# Tuning a nanobody against a CBS domain-containing protein

The target is a CBS domain-containing protein from the TACK group.

Target sequence: MKVEDYMTTEVVIVDEEKSVADIAVIMGRERIGSVIVASGGKPKGIFTERDLLTTFLKEGKSLAVAVKEYASTPLIVAPAGISIYEAAYIMADKHIRRLPLVEEEELVGIITARDLVEAYAK

Starting nanobody, numbered sequentially rather than by an antibody scheme: EVQLVESGGGVVQPGGSLRLSCVASRIIYTVLRYAWYRQTPGNQRDWLATIRYSKSAEYADSVKGRFTVSRDNAKNTVYLQMNSLRPEDTALYYCRDERKGYWGQGTLVTVSS

A model of the two together, with the target as the first chain:
């Protein structure tokens, strides 16, 4: 089973200078849990709702800061042609719940731990 | 509902210029790869240019040097700058989301003296 059959292809990429406040609005309005952060058009990091809760709301930091200062970097990616078992290994080894996927250096989707659970339940 | 909406078409004289725009209306996700195509009656759609989120671009030989594709990632908009237009550039111009296969409705460009 290949990750490309289970991944979501509807990803949200934001520029690294976009404020955390604007991203929080996007996340709440669109009901999404993460965004990919790009520098110069290249995906460089990921920022999640957990990052928002644990770093900004719990610690009381201003949301008017650029996301580049707080996104998780470097972005761990994998080829879209790998199996779901390889994706699960990488996610477990790197302690991540979301794995962006690439083809020819282009981001093409994201597979999540939830996606893996749903694939196995079939 | 997702829509790609082209604009900027019109009538110009040979040697003139036009700038086409395509906006991804109501798309909440990033368009990773835009392309421009054109079509004349009775023919297949011809590929003209592709642009990636990184702004890396590729062009068909027939338009290289005259057409320039660009994108504004913040506005989720792609542009086609068309210079040195010729009567054979007369066509219906489409933008496309290349990864998802969505087409716009097209905008008509007419080049005539």

Every structure and binding outcome here is computed, not measured.

## K55G+R99P+K100N

The first mutant changes the nanobody's K55 in CDR2 and R99 and K100 in CDR3. Their original contacts are unknown, as the starting design cannot be reliably placed on the target.

Predicted binding is much stronger, and this becomes the incumbent. P99 and N100 rest against target T9, N100 also hydrogen-bonds to it, and G55 makes no consistent contact. Proline and glycine may reshape the loops, but no single mutation can take the credit.

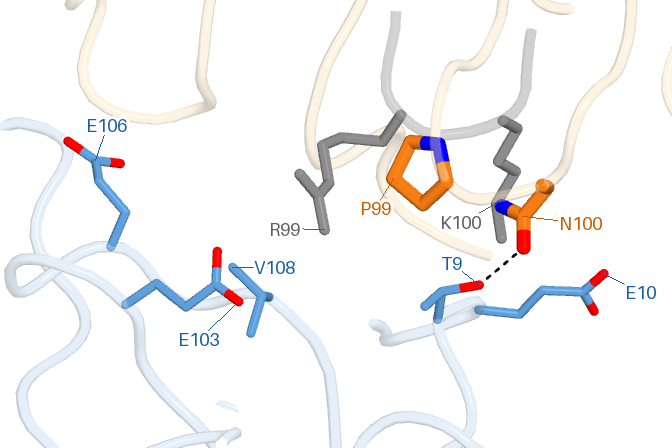
K100N and R99P near target T9 and E10, with old side chains gray, new ones orange and target residues blue. Dashes in these pictures mark polar contacts in a single prediction; a bond that most other predictions lack is treated as absent in the text.

## L32F

In CDR1, L32 sits against target L107 and V108. Phenylalanine makes a far poorer predicted binder, with no dependable pose, so leucine stays. The rigid ring is probably too bulky for this hydrophobic spot.

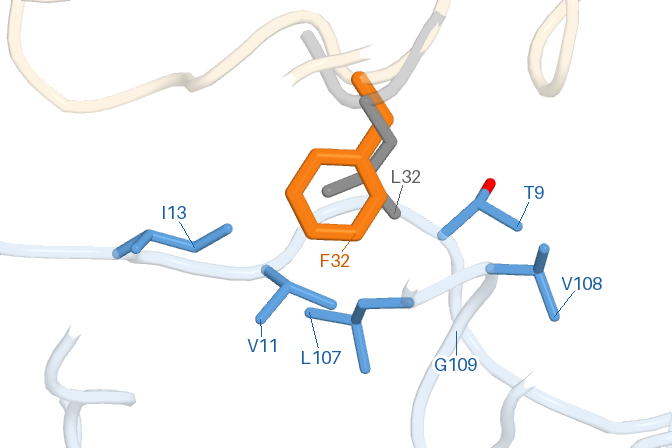
L32F laid onto the incumbent's pose, near target L107 and V108.

## S56K

S56 in CDR2 only grazes target E106. Lysine is predicted to strengthen binding and is kept. It forms a salt bridge with target E104, while the nanobody's R52 gains one with target E103. A long, positive side chain likely suits this acidic stretch.

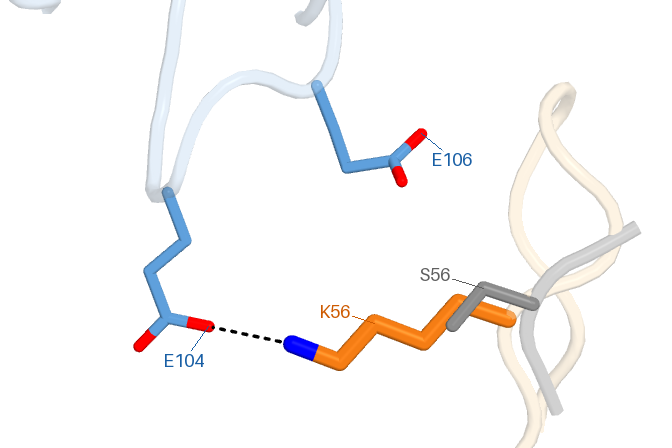
S56K beside target E104 and E106.

## L32F with K56 in place

The same swap is made in the new incumbent, where L32 still meets target L107 and V108. The modelled interface deteriorates sharply, leaving no trustworthy pose, and the mutant is dropped. The added salt bridges apparently cannot offset a poor fit here.

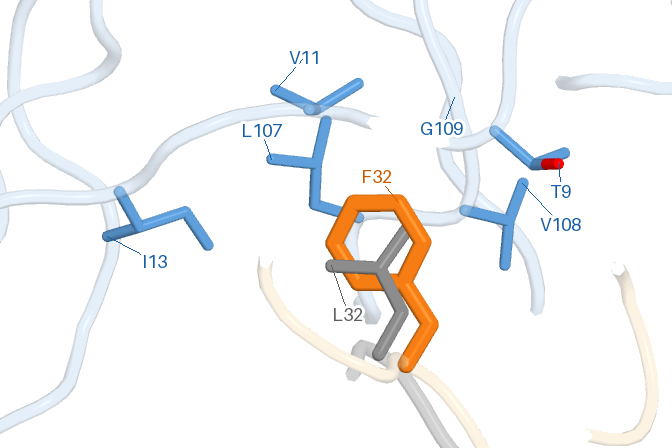
L32F near target V11, L107 and V108.

## Y34W

Y34 in CDR1 has no lasting contact with the target. With tryptophan, the modelled interface improves, and the mutation carries forward.

W34 makes no steady contact either, but the nanobody's I28 and Y29 now reach target V12, and its L32 reaches target V11. Its T30 loses a hydrogen bond to the target's I13 backbone, and its Y53 leaves target G41. The benefit seems indirect, perhaps from the larger ring repositioning CDR1.

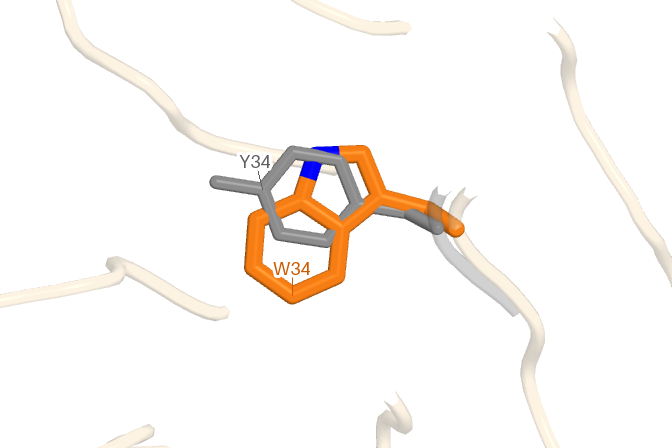
Y34W, with no target residue close enough to draw.

## I28T+Y53F+N100R

I28 in CDR1 touches target V12 and E30, Y53 in CDR2 lies against target I13 and P43, and N100 hydrogen-bonds to target T9. Predicted binding is much weaker, so the incumbent stands.

T28 hydrogen-bonds to target E30 but leaves V12, F53 contacts target I13 and G41, and R100 trades target T9 for E10. The nanobody's Y29 also loses target V11 and V12. Losing the T9 bond and this hydrophobic packing may explain the drop.

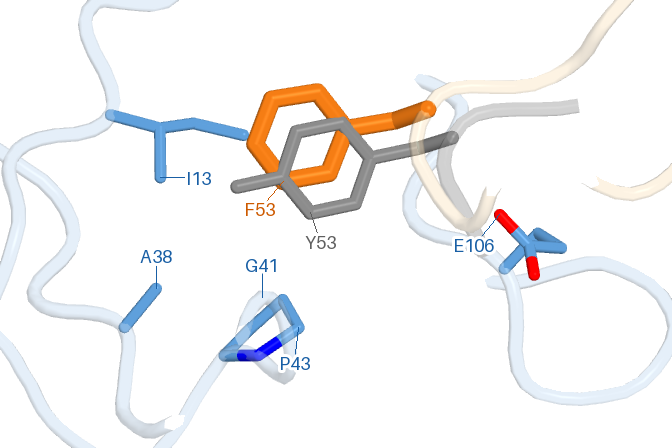
Y53F among target I13, G41 and P43.

## L32F+R52K+K56R+N100Y

In the incumbent, L32 contacts target V11, L107 and V108, R52 leans on target E106, K56 pairs with target E104, and N100 bonds to target T9. This mutant is a far poorer predicted binder and is discarded. It has no reliable pose to inspect, though L32F could suffice to explain the loss, given its effect alone.

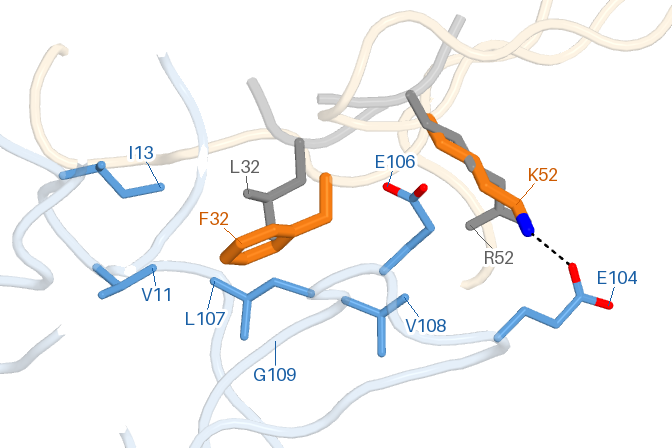
L32F and R52K near target E106, L107 and V108.

## Y29G

Y29 in CDR1 lies across target E10, V11 and V12. Glycine is predicted to weaken binding greatly and is not kept. G29 merely brushes the two valines, and new hydrogen bonds from the nanobody's T30 to the target backbone do not compensate. The ring probably supplies important packing surface, and glycine may also loosen the loop.

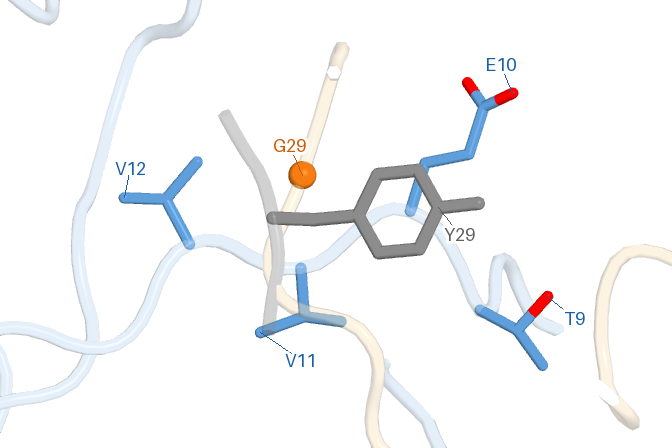
Y29G beside target E10, V11 and V12.

## I28R+Y29F+S54L+N100H

I28 touches target V12 and E30, and Y29 covers target E10 through V12. S54 in CDR2 hydrogen-bonds to target E106, and N100 to target T9. The mutant is a better predicted binder and becomes the incumbent.

R28 forms a salt bridge with target E30, while F29 rests on target E10, V11 and E30. L54 lies against target K42 and E106, and the nanobody backbone at 53 and 55 gains hydrogen bonds to that glutamate. H100 keeps the bond to target T9 and adds one to its backbone. Charge pairing and extra hydrogen bonds plausibly help, though the four contributions cannot be separated.

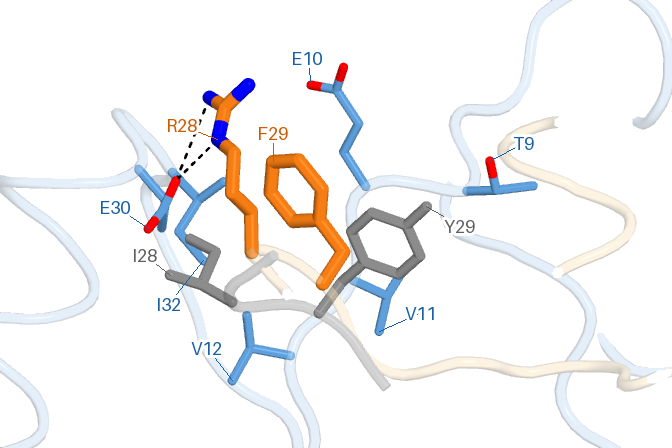
Y29F and I28R near target E10, V11 and E30.

## T30K+L54I+K56R+P99H

T30 in CDR1 hydrogen-bonds to the target backbone at V11 and I13. L54 touches target K42 and E106, K56 pairs with target E104, and P99 rests on target T9. The modelled interface deteriorates badly, and the incumbent holds. No credible pose emerges. One possibility is that lysine cannot fit where the small threonine meets the target backbone.

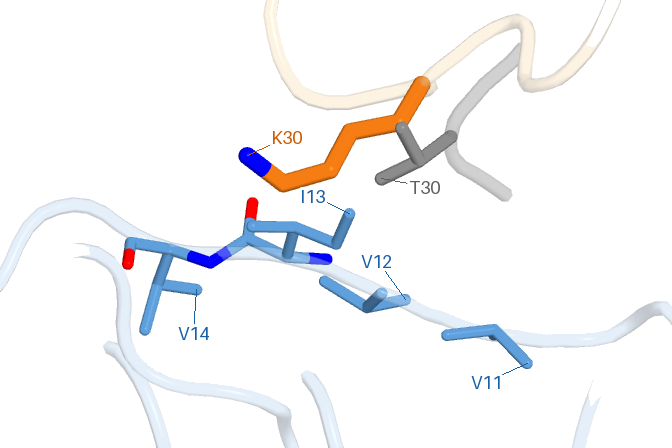
T30K laid onto the incumbent's pose, near target V11 and I13.

## F29H

F29 contacts target E10, V11 and E30. With histidine, predicted binding is far weaker, so phenylalanine remains. H29 retains only target E10, and the nanobody's K56 and H100 each lose a hydrogen bond. Together with Y29G, this suggests that the site needs a large, mostly nonpolar ring.

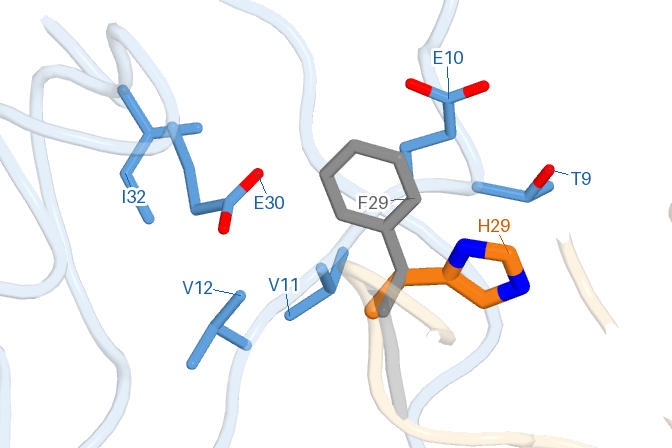
F29H beside target E10, V11 and E30.

## F29H+K56S+P99R

Here the histidine swap joins mutations at K56, which engages target E104 and E106, and P99, which touches target T9. The trio is predicted to weaken binding severely and is set aside. The nanobody cannot be placed with confidence. F29H is costly alone, and removing the lysine's charge may add to the damage.

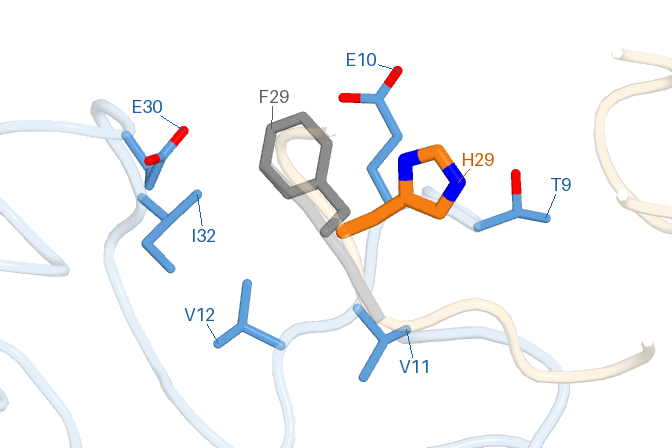
F29H, one of this mutant's mutations, near target E10, V11 and E30.

## R28I+F29N+L32P+L54F

R28 pairs with target E30, F29 covers target E10, V11 and E30, L32 meets target V108, and L54 touches target K42 and E106. The result is a much poorer predicted binder, without a settled pose, and is not kept. Likely causes include the lost charge, the lost ring at 29 and a proline distorting CDR1.

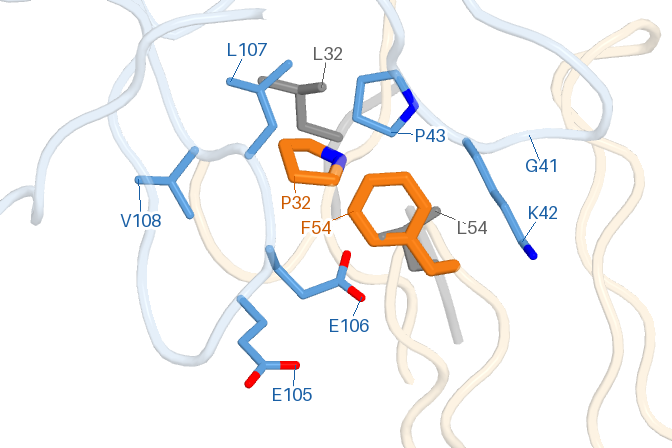
L54F and L32P near target K42, E106 and V108.

## H100K

H100 hydrogen-bonds to both the side chain and backbone of target T9. Restoring the original lysine is predicted to weaken binding, so histidine stays. K100 keeps the backbone bond and reaches target E10, but loses the side-chain bond. The nanobody's G55 and K56 also lose their bonds to target E106. Hydrogen-bond geometry seems to matter more here than positive charge.

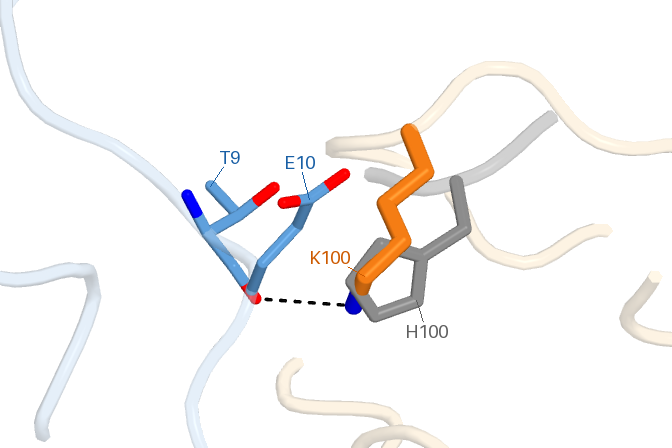
H100K beside target T9 and E10.

## R52G

R52 in CDR2 forms a salt bridge with target E103 and leans on E106. Predicted binding is essentially unchanged with glycine, and the incumbent is retained. G52 hardly reaches target E106, and the nanobody's E58 now sits near the like-charged target E104, while its L32 gains target T9 and V11. Either the salt bridge contributes little or the new packing offsets its loss.

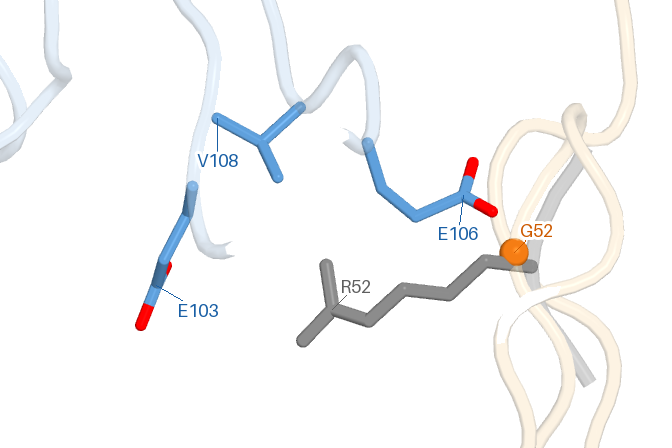
R52G near target E103, E106 and V108.

## Y53T

Y53 rests on target I13, and its backbone bonds to target E106. With threonine, the modelled interface deteriorates greatly, so tyrosine stays. T53 adds a hydrogen bond to target E106 but gives up I13, and the nanobody's G55 and K56 lose their bonds to that glutamate. The ring may both cover the isoleucine and hold CDR2 in position.

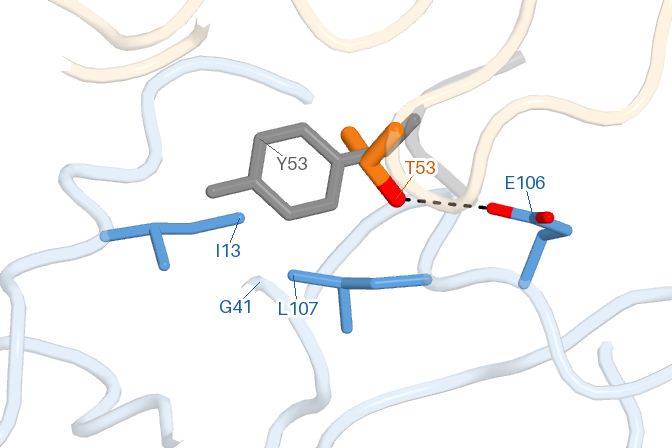
Y53T near target I13 and E106.

## Y53F+L54S+P99R+H100N

Y53 contacts target I13 and E106, L54 contacts target K42 and E106, and P99 and H100 both meet target T9. Predicted binding is much weaker, and the mutant is dropped. With no reliable pose, contacts cannot explain why. Every mutant that removes P99 fares badly, hinting that its rigidity helps, but each carries other mutations too.

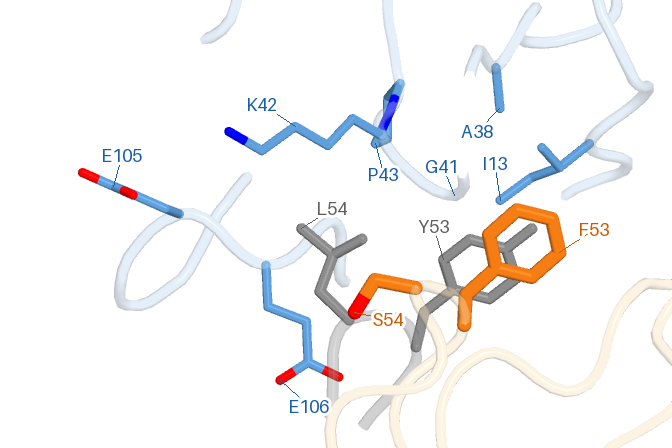
Y53F and L54S near target I13, K42 and E106.

## The best design and what this target wants

The best design carries I28R+Y29F+Y34W+S54L+K55G+S56K+R99P+K100H. It is a far better predicted binder than the start, with a confidently modelled interface.

Its sequence: EVQLVESGGGVVQPGGSLRLSCVASRIRFTVLRWAWYRQTPGNQRDWLATIRYLGKAEYADSVKGRFTVSRDNAKNTVYLQMNSLRPEDTALYYCRDEPHGYWGQGTLVTVSS

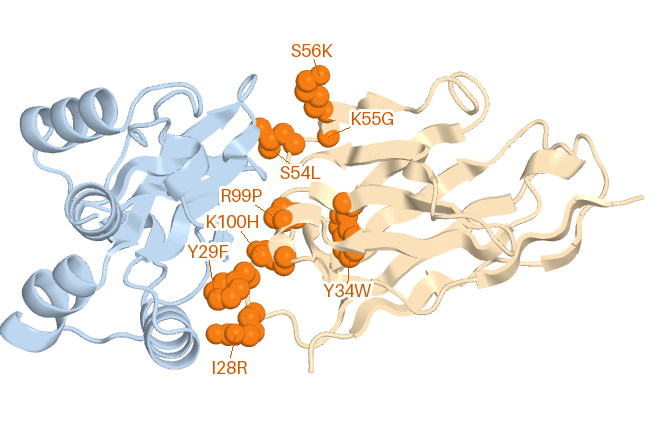
The whole complex, with the target pale blue, the nanobody pale orange and side chains that differ from the start as orange spheres.

The predictions most clearly favor well-fitted hydrophobic side chains on the nanobody: phenylalanine or tyrosine at 29 over target E10 and V11, leucine at 32 against target V108, and tyrosine at 53 on target I13. Tryptophan at 34 appears to help indirectly.

Around these, they favor lysine at 56 for target E104 and histidine over lysine at 100 for target T9. The best model also has R28 pairing with target E30, T30 bonding to the target backbone, P99 on target T9 and the CDR2 backbone gripping target E106, though none of these is tested alone.

They argue against phenylalanine at 32, glycine or histidine at 29, and threonine at 53. Nor does every salt bridge appear necessary: the one from R52 can go with little change in predicted binding.